# An antibody Fv against the protease Prp

The target is the ribosomal processing cysteine protease Prp from Lachnospiraceae.

Target sequence: MIRVTVTKHHGTYTQLVCDGHAGFAEYGSDIVCAACSMLILNTINGLDAITHTKMDVQSEESGHIEVTFREELNDREMVLLDAMILGLTQVRKEYGNSYLKFYIKEV

Starting Fv, numbered sequentially along each chain: VH: QVQLVQSGAEVKKPGSSVKVSCKASGGTFRDSVLSWVRQAPGQGLEWMGGIIVRYGTTNYAQKFQGRVTITADESTSTAYMELSSLRSEDTAVYYCARGIPLMDPVQALAVWGQGTMVTVSS VL: QSVLTQPPSVSGAPGQRVTISCTGGNSNIGGYLIAHWYQQLPGAAPKLLIYGNIIRLSGVPDRFSGSQSGTSASLAITGLQADDEADYYCQSYDYSLNTAFFGGGTQLTVL

Modelled complex:
Amino acid sequence: MIRVTVTKHHGTYTQLVCDGHAGFAEYGSDIVCAACSMLILNTINGLDAITHTKMDVQSEESGHIEVTFREELNDREMVLLDAMILGLTQVRKEYGNSYLKFYIKEV
Amino acid sequence: QVQLVQSGAEVKKPGSSVKVSCKASGGTFRDSVLSWVRQAPGQGLEWMGGIIVRYGTTNYAQKFQGRVTITADESTSTAYMELSSLRSEDTAVYYCARGIPLMDPVQALAVWGQGTMVTVSS
Amino acid sequence: QSVLTQPPSVSGAPGQRVTISCTGGNSNIGGYLIAHWYQQLPGAAPKLLIYGNIIRLSGVPDRFSGSQSGTSASLAITGLQADDEADYYCQSYDYSLNTAFFGGGTQLTVL
Repeated sequence: MIRVTVTKHHGTYTQLVCDGHAGFAEYGSDIVCAACSMLILNTINGLDAITHTKMDVQSEESGHIEVTFREELNDREMVLLDAMILGLTQVRKEYGNSYLKFYIKEV
Repeated sequence: QVQLVQSGAEVKKPGSSVKVSCKASGGTFRDSVLSWVRQAPGQGLEWMGGIIVRYGTTNYAQKFQGRVTITADESTSTAYMELSSLRSEDTAVYYCARGIPLMDPVQALAVWGQGTMVTVSS
Repeated sequence: QSVLTQPPSVSGAPGQRVTISCTGGNSNIGGYLIAHWYQQLPGAAPKLLIYGNIIRLSGVPDRFSGSQSGTSASLAITGLQADDEADYYCQSYDYSLNTAFFGGGTQLTVL
């Protein structure tokens, strides 16, 4: 099961935390883990390569990823993250909470 | 955290087989995706194959298809790689490695065993 | 066919910046390269530094960084130190074959 937490402050995202578990959902659901992994990875790469976002990325061998945005995100950066959230929401809706738990925190 | 400990060095004759073990400690073995990677002396890294432990599902590089068998035993938290019909070109260090869970199947190999030297000589 | 091309060697003086390139063919998704980078010190097992082009593992110094453009990825090392002298490998995954594959490796020499 994958857990994704996105933190907002005054309408912009400030942090993304992803936790993946080793081993995947039951037979035939590898596509859920692959979809979530690619959505998250593509967004982090897009923020780096396209918008050159000032962010700190911490990662552990366990699969824990923590992204902290150093400055308030602009509209282009917010669109990239909103697109990731849209995709993850659709994965959760299609396959249920058993494979993806997704949280948005307001602070 | 996760550690991978491999069996000791082996000397084999051409035509024989070798079976290398990789014992995992820490973390959940059943949730692991494990790869085997070899390195001939003075050469680069070569991916041989991998196993999804939970399902026993294997994938092998085409070069090794038919000669390599990768297995896992959950009761002992141990994976095995068996290479048959050994040749002198199979002389190499054999590594087991564990993938990052979130990046499976992209196979970024975060934790490595110490390596097992296999020497094939007559 | 999945091929990752790296320069055989690179060198730099202490304190300098070096880059190591990794160029893939069209064996990845749409020619878009997702690369992982390993350091192998003499006599040691490989160590993962960076995965997914840019994600640095905890404990890896921030003078190691990754980047990607098209079918090419790069590992940059700034503030070069004697201890950085090692072999460096890029690695990617072929989704059509479900196989991993490595570049040929790059020997970094610190002068």

All structures and binding outcomes described here are computed predictions, not measurements.

## CDR-H2 and the light-chain contacts

Round 1 makes heavy-chain Y55F, and its predicted effect on binding, judged against the starting design as reference, is neutral. In CDR-H2, the tyrosine hydrogen-bonds to the backbone of target F24 and A25. Phenylalanine loses those bonds but still rests against target A25 and E26, suggesting that the hydroxyl adds little. The reference is unchanged.

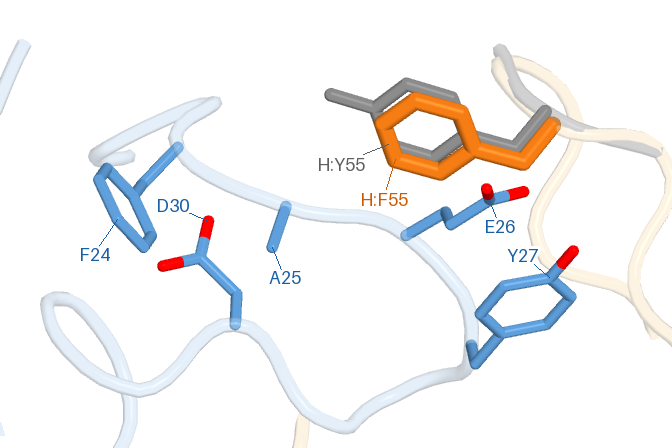
Heavy-chain Y55F near target F24, A25 and E26, with the old side chain gray, the new one orange and target residues blue. Dashes in these pictures mark polar contacts in a single prediction; the description keeps to bonds found in a majority of the models.

With light-chain I34R/S58D in round 2, predicted binding worsens. In CDR-L1, arginine takes over isoleucine's contact with target L41, putting a charge beside a hydrophobic side chain. In CDR-L2, aspartate keeps the backbone bond to target S59 but lies near the like charge of target E60. Either mismatch could be responsible, and neither replacement is kept.

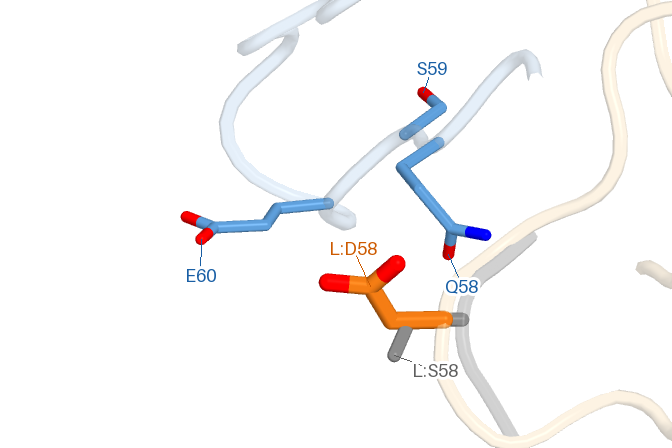
Light-chain S58D beside target Q58, S59 and E60.

## CDR-H3 and the surrounding loops

In round 3, heavy-chain G99V renders the binder stickier toward the target in the prediction. Neither residue at this CDR-H3 position makes steady target contact, but its neighbors gain some: heavy-chain I100 with target G63, L102 with target C18, and M103 with target I40. Valine allows fewer backbone conformations than glycine and may steady the loop. This design becomes the reference.

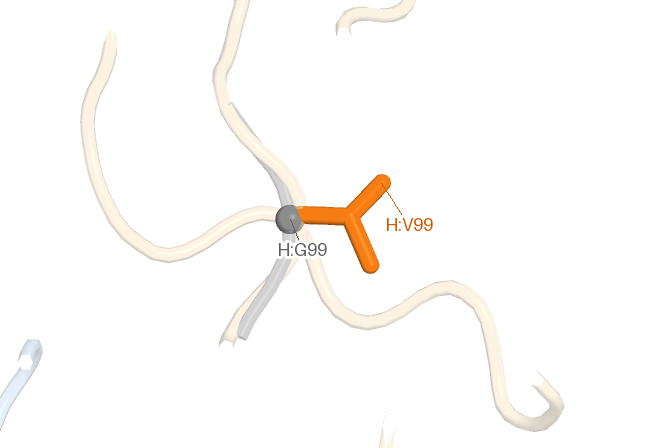
Heavy-chain G99V, with no target residue close enough to be drawn.

The predicted effect of heavy-chain P105F in round 4 is neutral. This CDR-H3 proline lies against C33, A34 and S37 on a target helix, whereas phenylalanine meets A34 and M38. The larger ring seems to trade one patch for another, and it is not adopted.

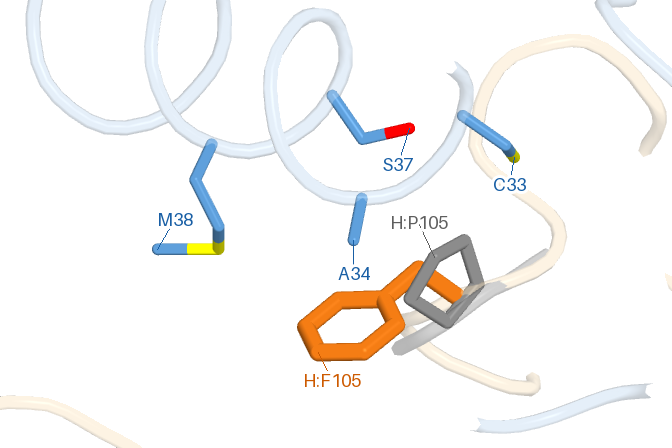
Heavy-chain P105F against target C33, A34, S37 and M38.

Round 5 combines heavy-chain R54S with light-chain L57M, and modelled binding improves. The CDR-H2 position has no steady target contact before or after. In CDR-L2, the flexible methionine keeps leucine's contacts with target S59 and E60 and also reaches E61. Nearby, light-chain R56 gains backbone bonding with target V57, although heavy-chain L102 loses its bond to target S37. Closer pairing with the target strand may explain the gain, but the credit cannot be divided. Both replacements enter the reference.

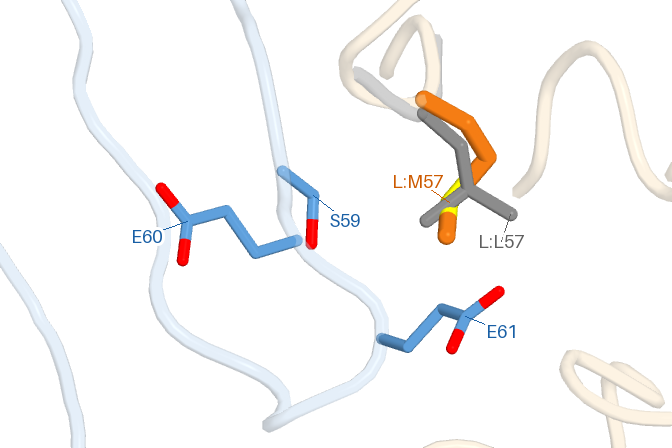
Light-chain L57M alongside target S59, E60 and E61.

In round 6, light-chain Y95T leaves the binder no more or less sticky in the model. The CDR-L3 tyrosine only grazes target M38, and threonine makes no lasting contact, so the ring appears dispensable. The reference stands.

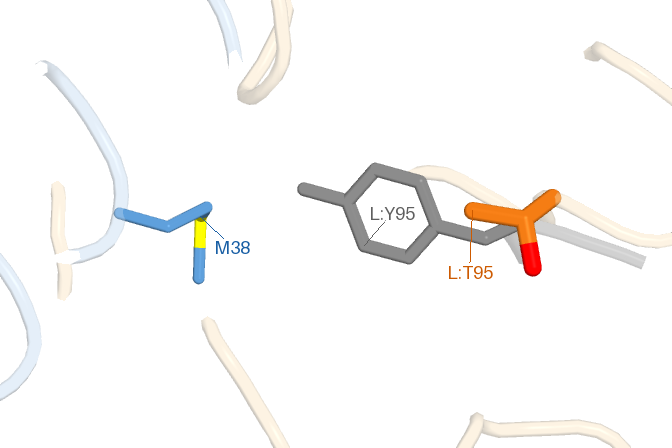
Light-chain Y95T near target M38.

The effect of heavy-chain P101L/V106A in round 7 is a large reduction in predicted binding. Within CDR-H3, proline touches target S62, while leucine meets target H21 instead. Alanine gives up valine's faint contact with target M38 and L41. Losing proline's rigidity or valine's bulk could unsettle the loop, though the modest contact changes do not explain so large a drop. Both are discarded.

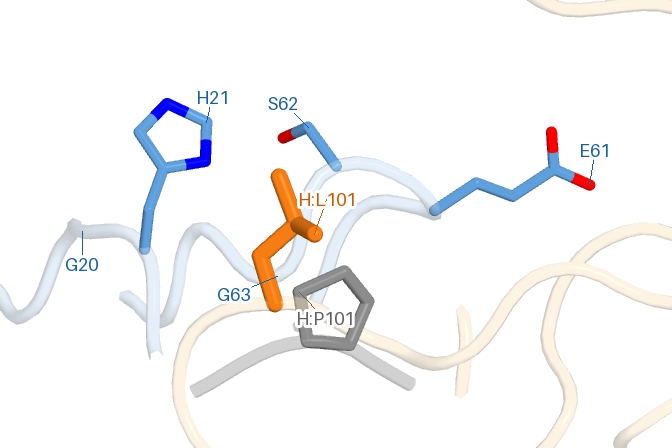
Heavy-chain P101L near target H21 and S62.

With heavy-chain T57V in round 8, predicted binding holds. The CDR-H2 threonine just brushes target G28, and the similarly shaped valine makes no steady contact. This position seems peripheral, and threonine stays.

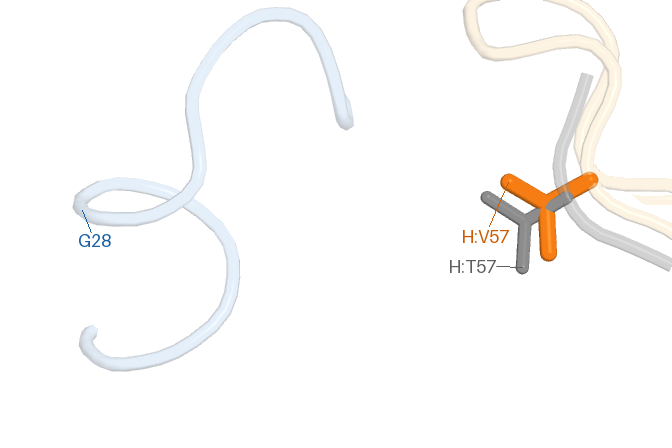
Heavy-chain T57V near target G28.

## The helix face around target L41 and N45

In round 9, heavy-chain M103L with light-chain G52N makes the binder less sticky in the prediction. The CDR-H3 methionine reaches target S37, I40, L41 and I65, while the shorter, branched leucine retains only L41 and I65. In CDR-L2, glycine bonds to target N45 through its backbone; asparagine also bonds to N45 and adds contact with target L41. Poorer filling by leucine or crowding by asparagine could each contribute, and the pair is dropped.

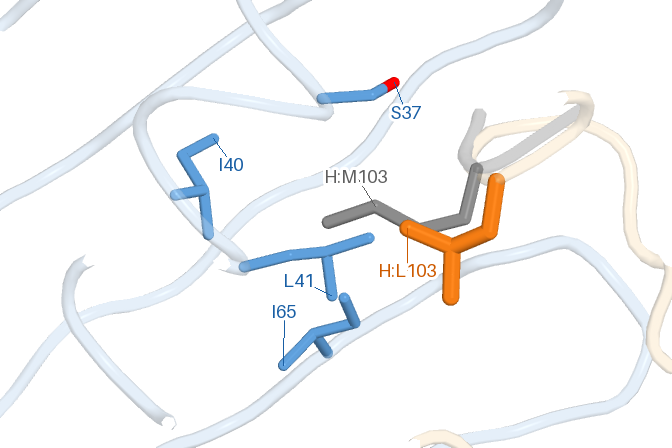
Heavy-chain M103L among target S37, I40, L41 and I65.

The predicted effect of light-chain G52N/Y95S in round 10 is a reduction in binding. Asparagine again bonds to target N45, and serine loses tyrosine's marginal contact with target M38. Heavy-chain M103 also loses target I40, and heavy-chain Y55 shifts from target F24 and A25 to D30. Since light-chain Y95T was tolerated, suspicion falls on the asparagine, although it is never tested alone. The reference is retained.

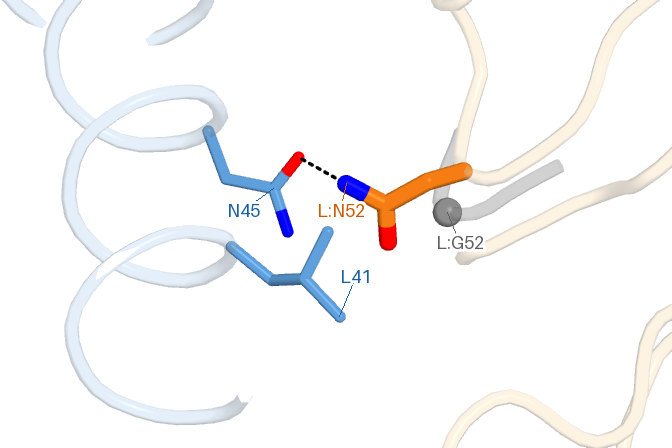
Light-chain G52N beside target L41 and N45.

## The CDR-H3 pocket and its rim

With heavy-chain L102F/P105R in round 11, computed binding improves. Leucine touches target I2, C18 and D19. Phenylalanine keeps I2 and C18 and extends to target G20, S37, I40, G63 and I65, spanning a largely nonpolar pocket between the strands and the helix. Arginine simply keeps proline's contact with target A34. Better filling by the aromatic ring is the likelier explanation, but the replacements are not separated. Both pass into the reference.

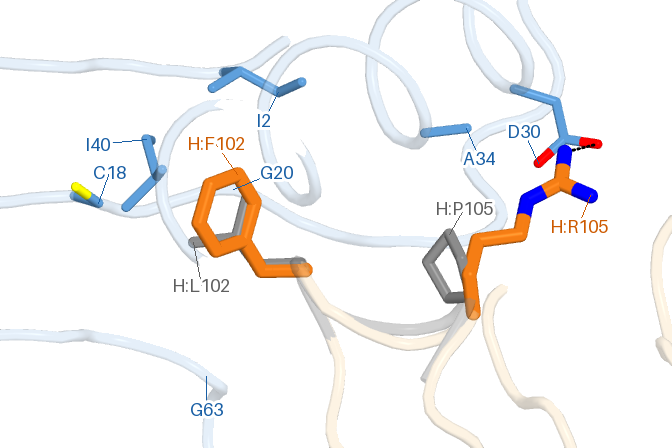
Heavy-chain L102F/P105R with target I2, C18, G20, A34, I40 and G63.

In round 12, heavy-chain Y55H with light-chain R56K leaves predicted stickiness about the same. The tyrosine now rests on target D30, whereas histidine lies against target F24 and bonds to its backbone. Lysine preserves arginine's backbone bonds to target V57 and S59, as suits an interaction made through the main chain. Neither is carried forward.

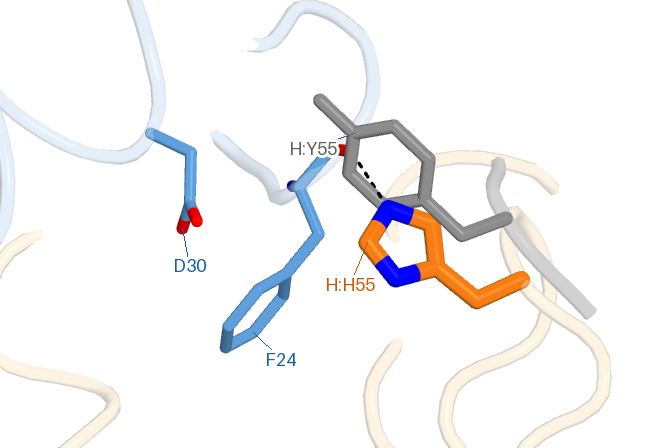
Heavy-chain Y55H near target F24 and D30.

The effect of heavy-chain I100L in round 13 is a large reduction in modelled binding. Both isomers touch target E61 and G63, so the local contacts do not account for it. Farther away, light-chain Y32 and S58 lose their hydrogen bonds to target N42 and E60 respectively, and light-chain I55 loses target I44. Isoleucine's branch next to the backbone may shape CDR-H3 in a way that seats the whole Fv. Isoleucine stays.

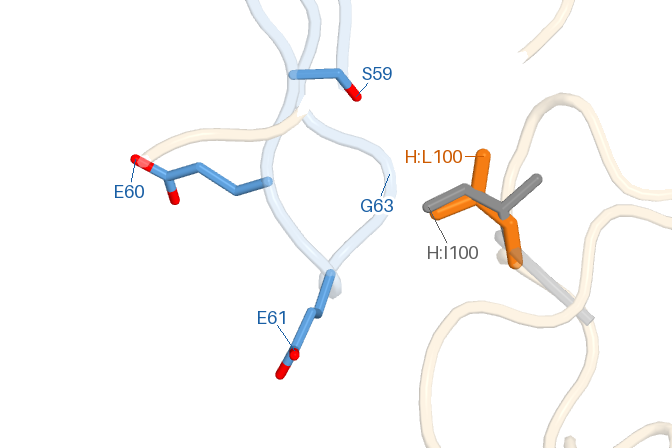
Heavy-chain I100L near target E61 and G63.

Round 14 pairs heavy-chain Y55F with light-chain G52T, and predicted binding worsens. Phenylalanine contacts target F24 in place of D30. Threonine touches target L41 but lacks glycine's backbone bond to target N45, and light-chain Y32 loses target N42 and N45. Y55F was neutral on the starting design, so the likelier problem is a side chain where glycine allowed a close approach to the helix. Both are set aside.

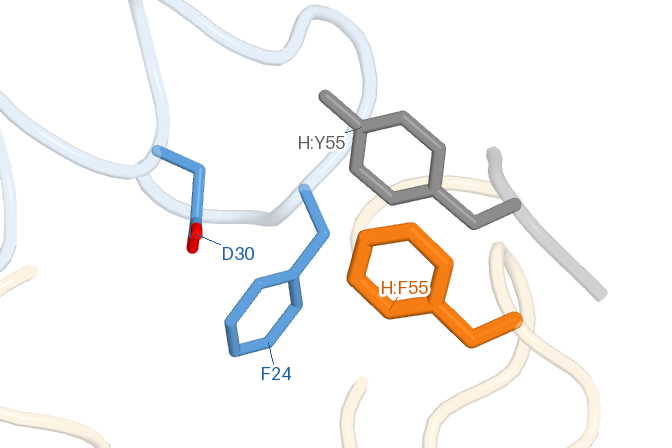
Heavy-chain Y55F near target F24 and D30.

## The strand edge and the CDR-H3 tip

In round 15, light-chain S58K renders the binder no more or less sticky in the model. The backbone bond to target S59 persists, and a salt bridge to target E60 replaces serine's hydrogen bond. The cost of desolvating and ordering lysine may offset the charge pairing. Serine remains.

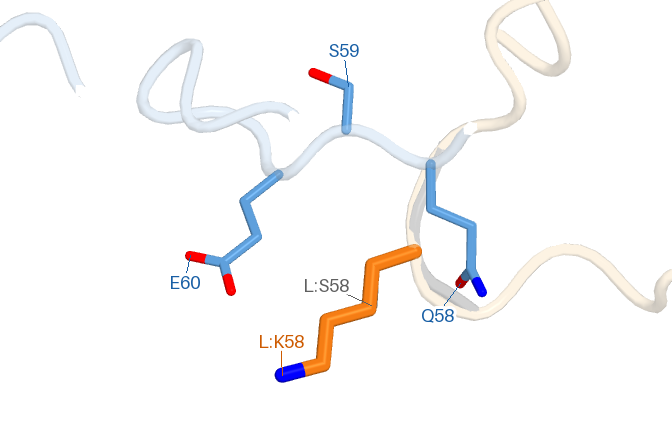
Light-chain S58K beside target S59 and E60.

The effect of heavy-chain F102L with light-chain M57L in round 16 is a large reduction in predicted binding. Both restore starting residues. The heavy-chain leucine keeps target I2, C18, G63 and I65 but loses G20, S37 and I40. The light-chain leucine keeps target E61 and adds E60. An underfilled pocket is the more plausible cause, though the methionine may matter too. The reference stands.

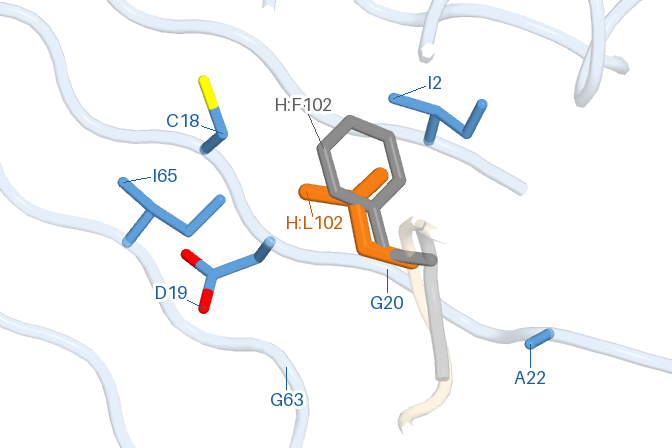
Heavy-chain F102L among target I2, C18, G20, G63 and I65.

With heavy-chain R105F and light-chain T99A in round 17, predicted binding holds. Phenylalanine exchanges arginine's contact with target A34 for S37 and M38, while the CDR-L3 position makes no steady contact as either residue. This suggests that the arginine is not essential and supports heavy-chain F102 as the main source of the round 11 gain. Neither replacement is kept.

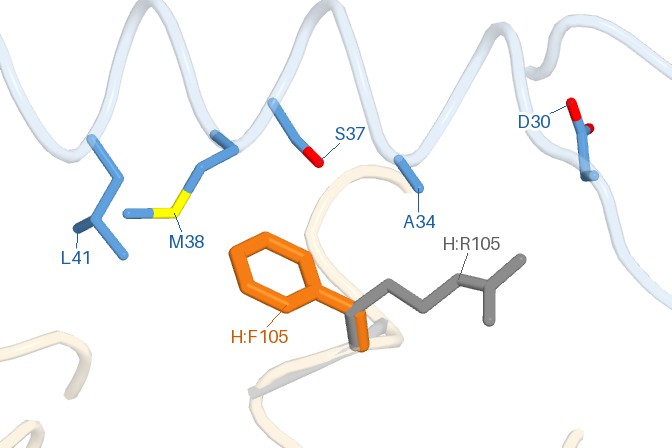
Heavy-chain R105F near target A34, S37 and M38.

## The assembled interface

The best design is the reference from round 11, carrying heavy-chain R54S/G99V/L102F/P105R and light-chain L57M. It is predicted to bind far better than the starting design, and its modelled interface is confident.

Final sequence: VH: QVQLVQSGAEVKKPGSSVKVSCKASGGTFRDSVLSWVRQAPGQGLEWMGGIIVSYGTTNYAQKFQGRVTITADESTSTAYMELSSLRSEDTAVYYCARVIPFMDRVQALAVWGQGTMVTVSS VL: QSVLTQPPSVSGAPGQRVTISCTGGNSNIGGYLIAHWYQQLPGAAPKLLIYGNIIRMSGVPDRFSGSQSGTSASLAITGLQADDEADYYCQSYDYSLNTAFFGGGTQLTVL

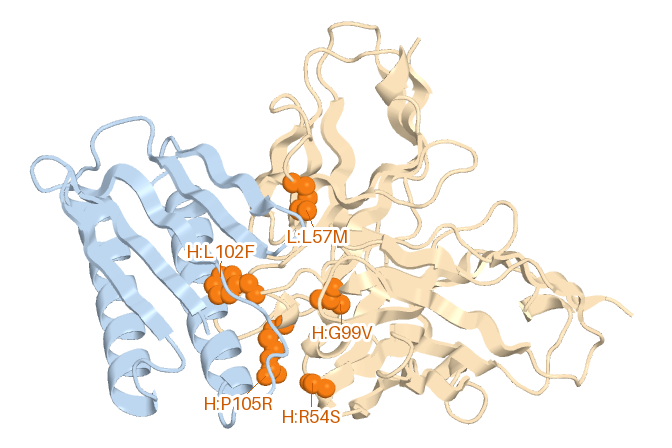
The final complex, with the target pale blue, the binder pale orange and side chains that differ from the start as orange spheres.

The predictions favor a hydrophobic CDR-H3 anchor: an aromatic ring at heavy-chain 102 in the pocket lined by target I2, C18, I40 and I65, with a long, flexible methionine at 103 reaching target L41. Behind it they favor heavy-chain V99, I100 and P101, which probably set the loop's shape, although the evidence for the proline and methionine comes from paired replacements.

On the light chain, they favor glycine at 52 against target N45, nonpolar residues at 34, 54 and 55 over target L41 and I44, and backbone pairing of 56 and 58 with target V57 and S59, with methionine at 57 between them. Heavy-chain 55, 57 and 105 and light-chain 95 tolerate the alternatives tried singly, and an added salt bridge to target E60 brings no predicted gain.

The clearest thing to avoid is leucine at heavy-chain 100. With less certainty, the predictions also disfavor shrinking the aromatic anchor, adding a side chain at light-chain 52, and placing a charge against target L41 or an acid beside target E60.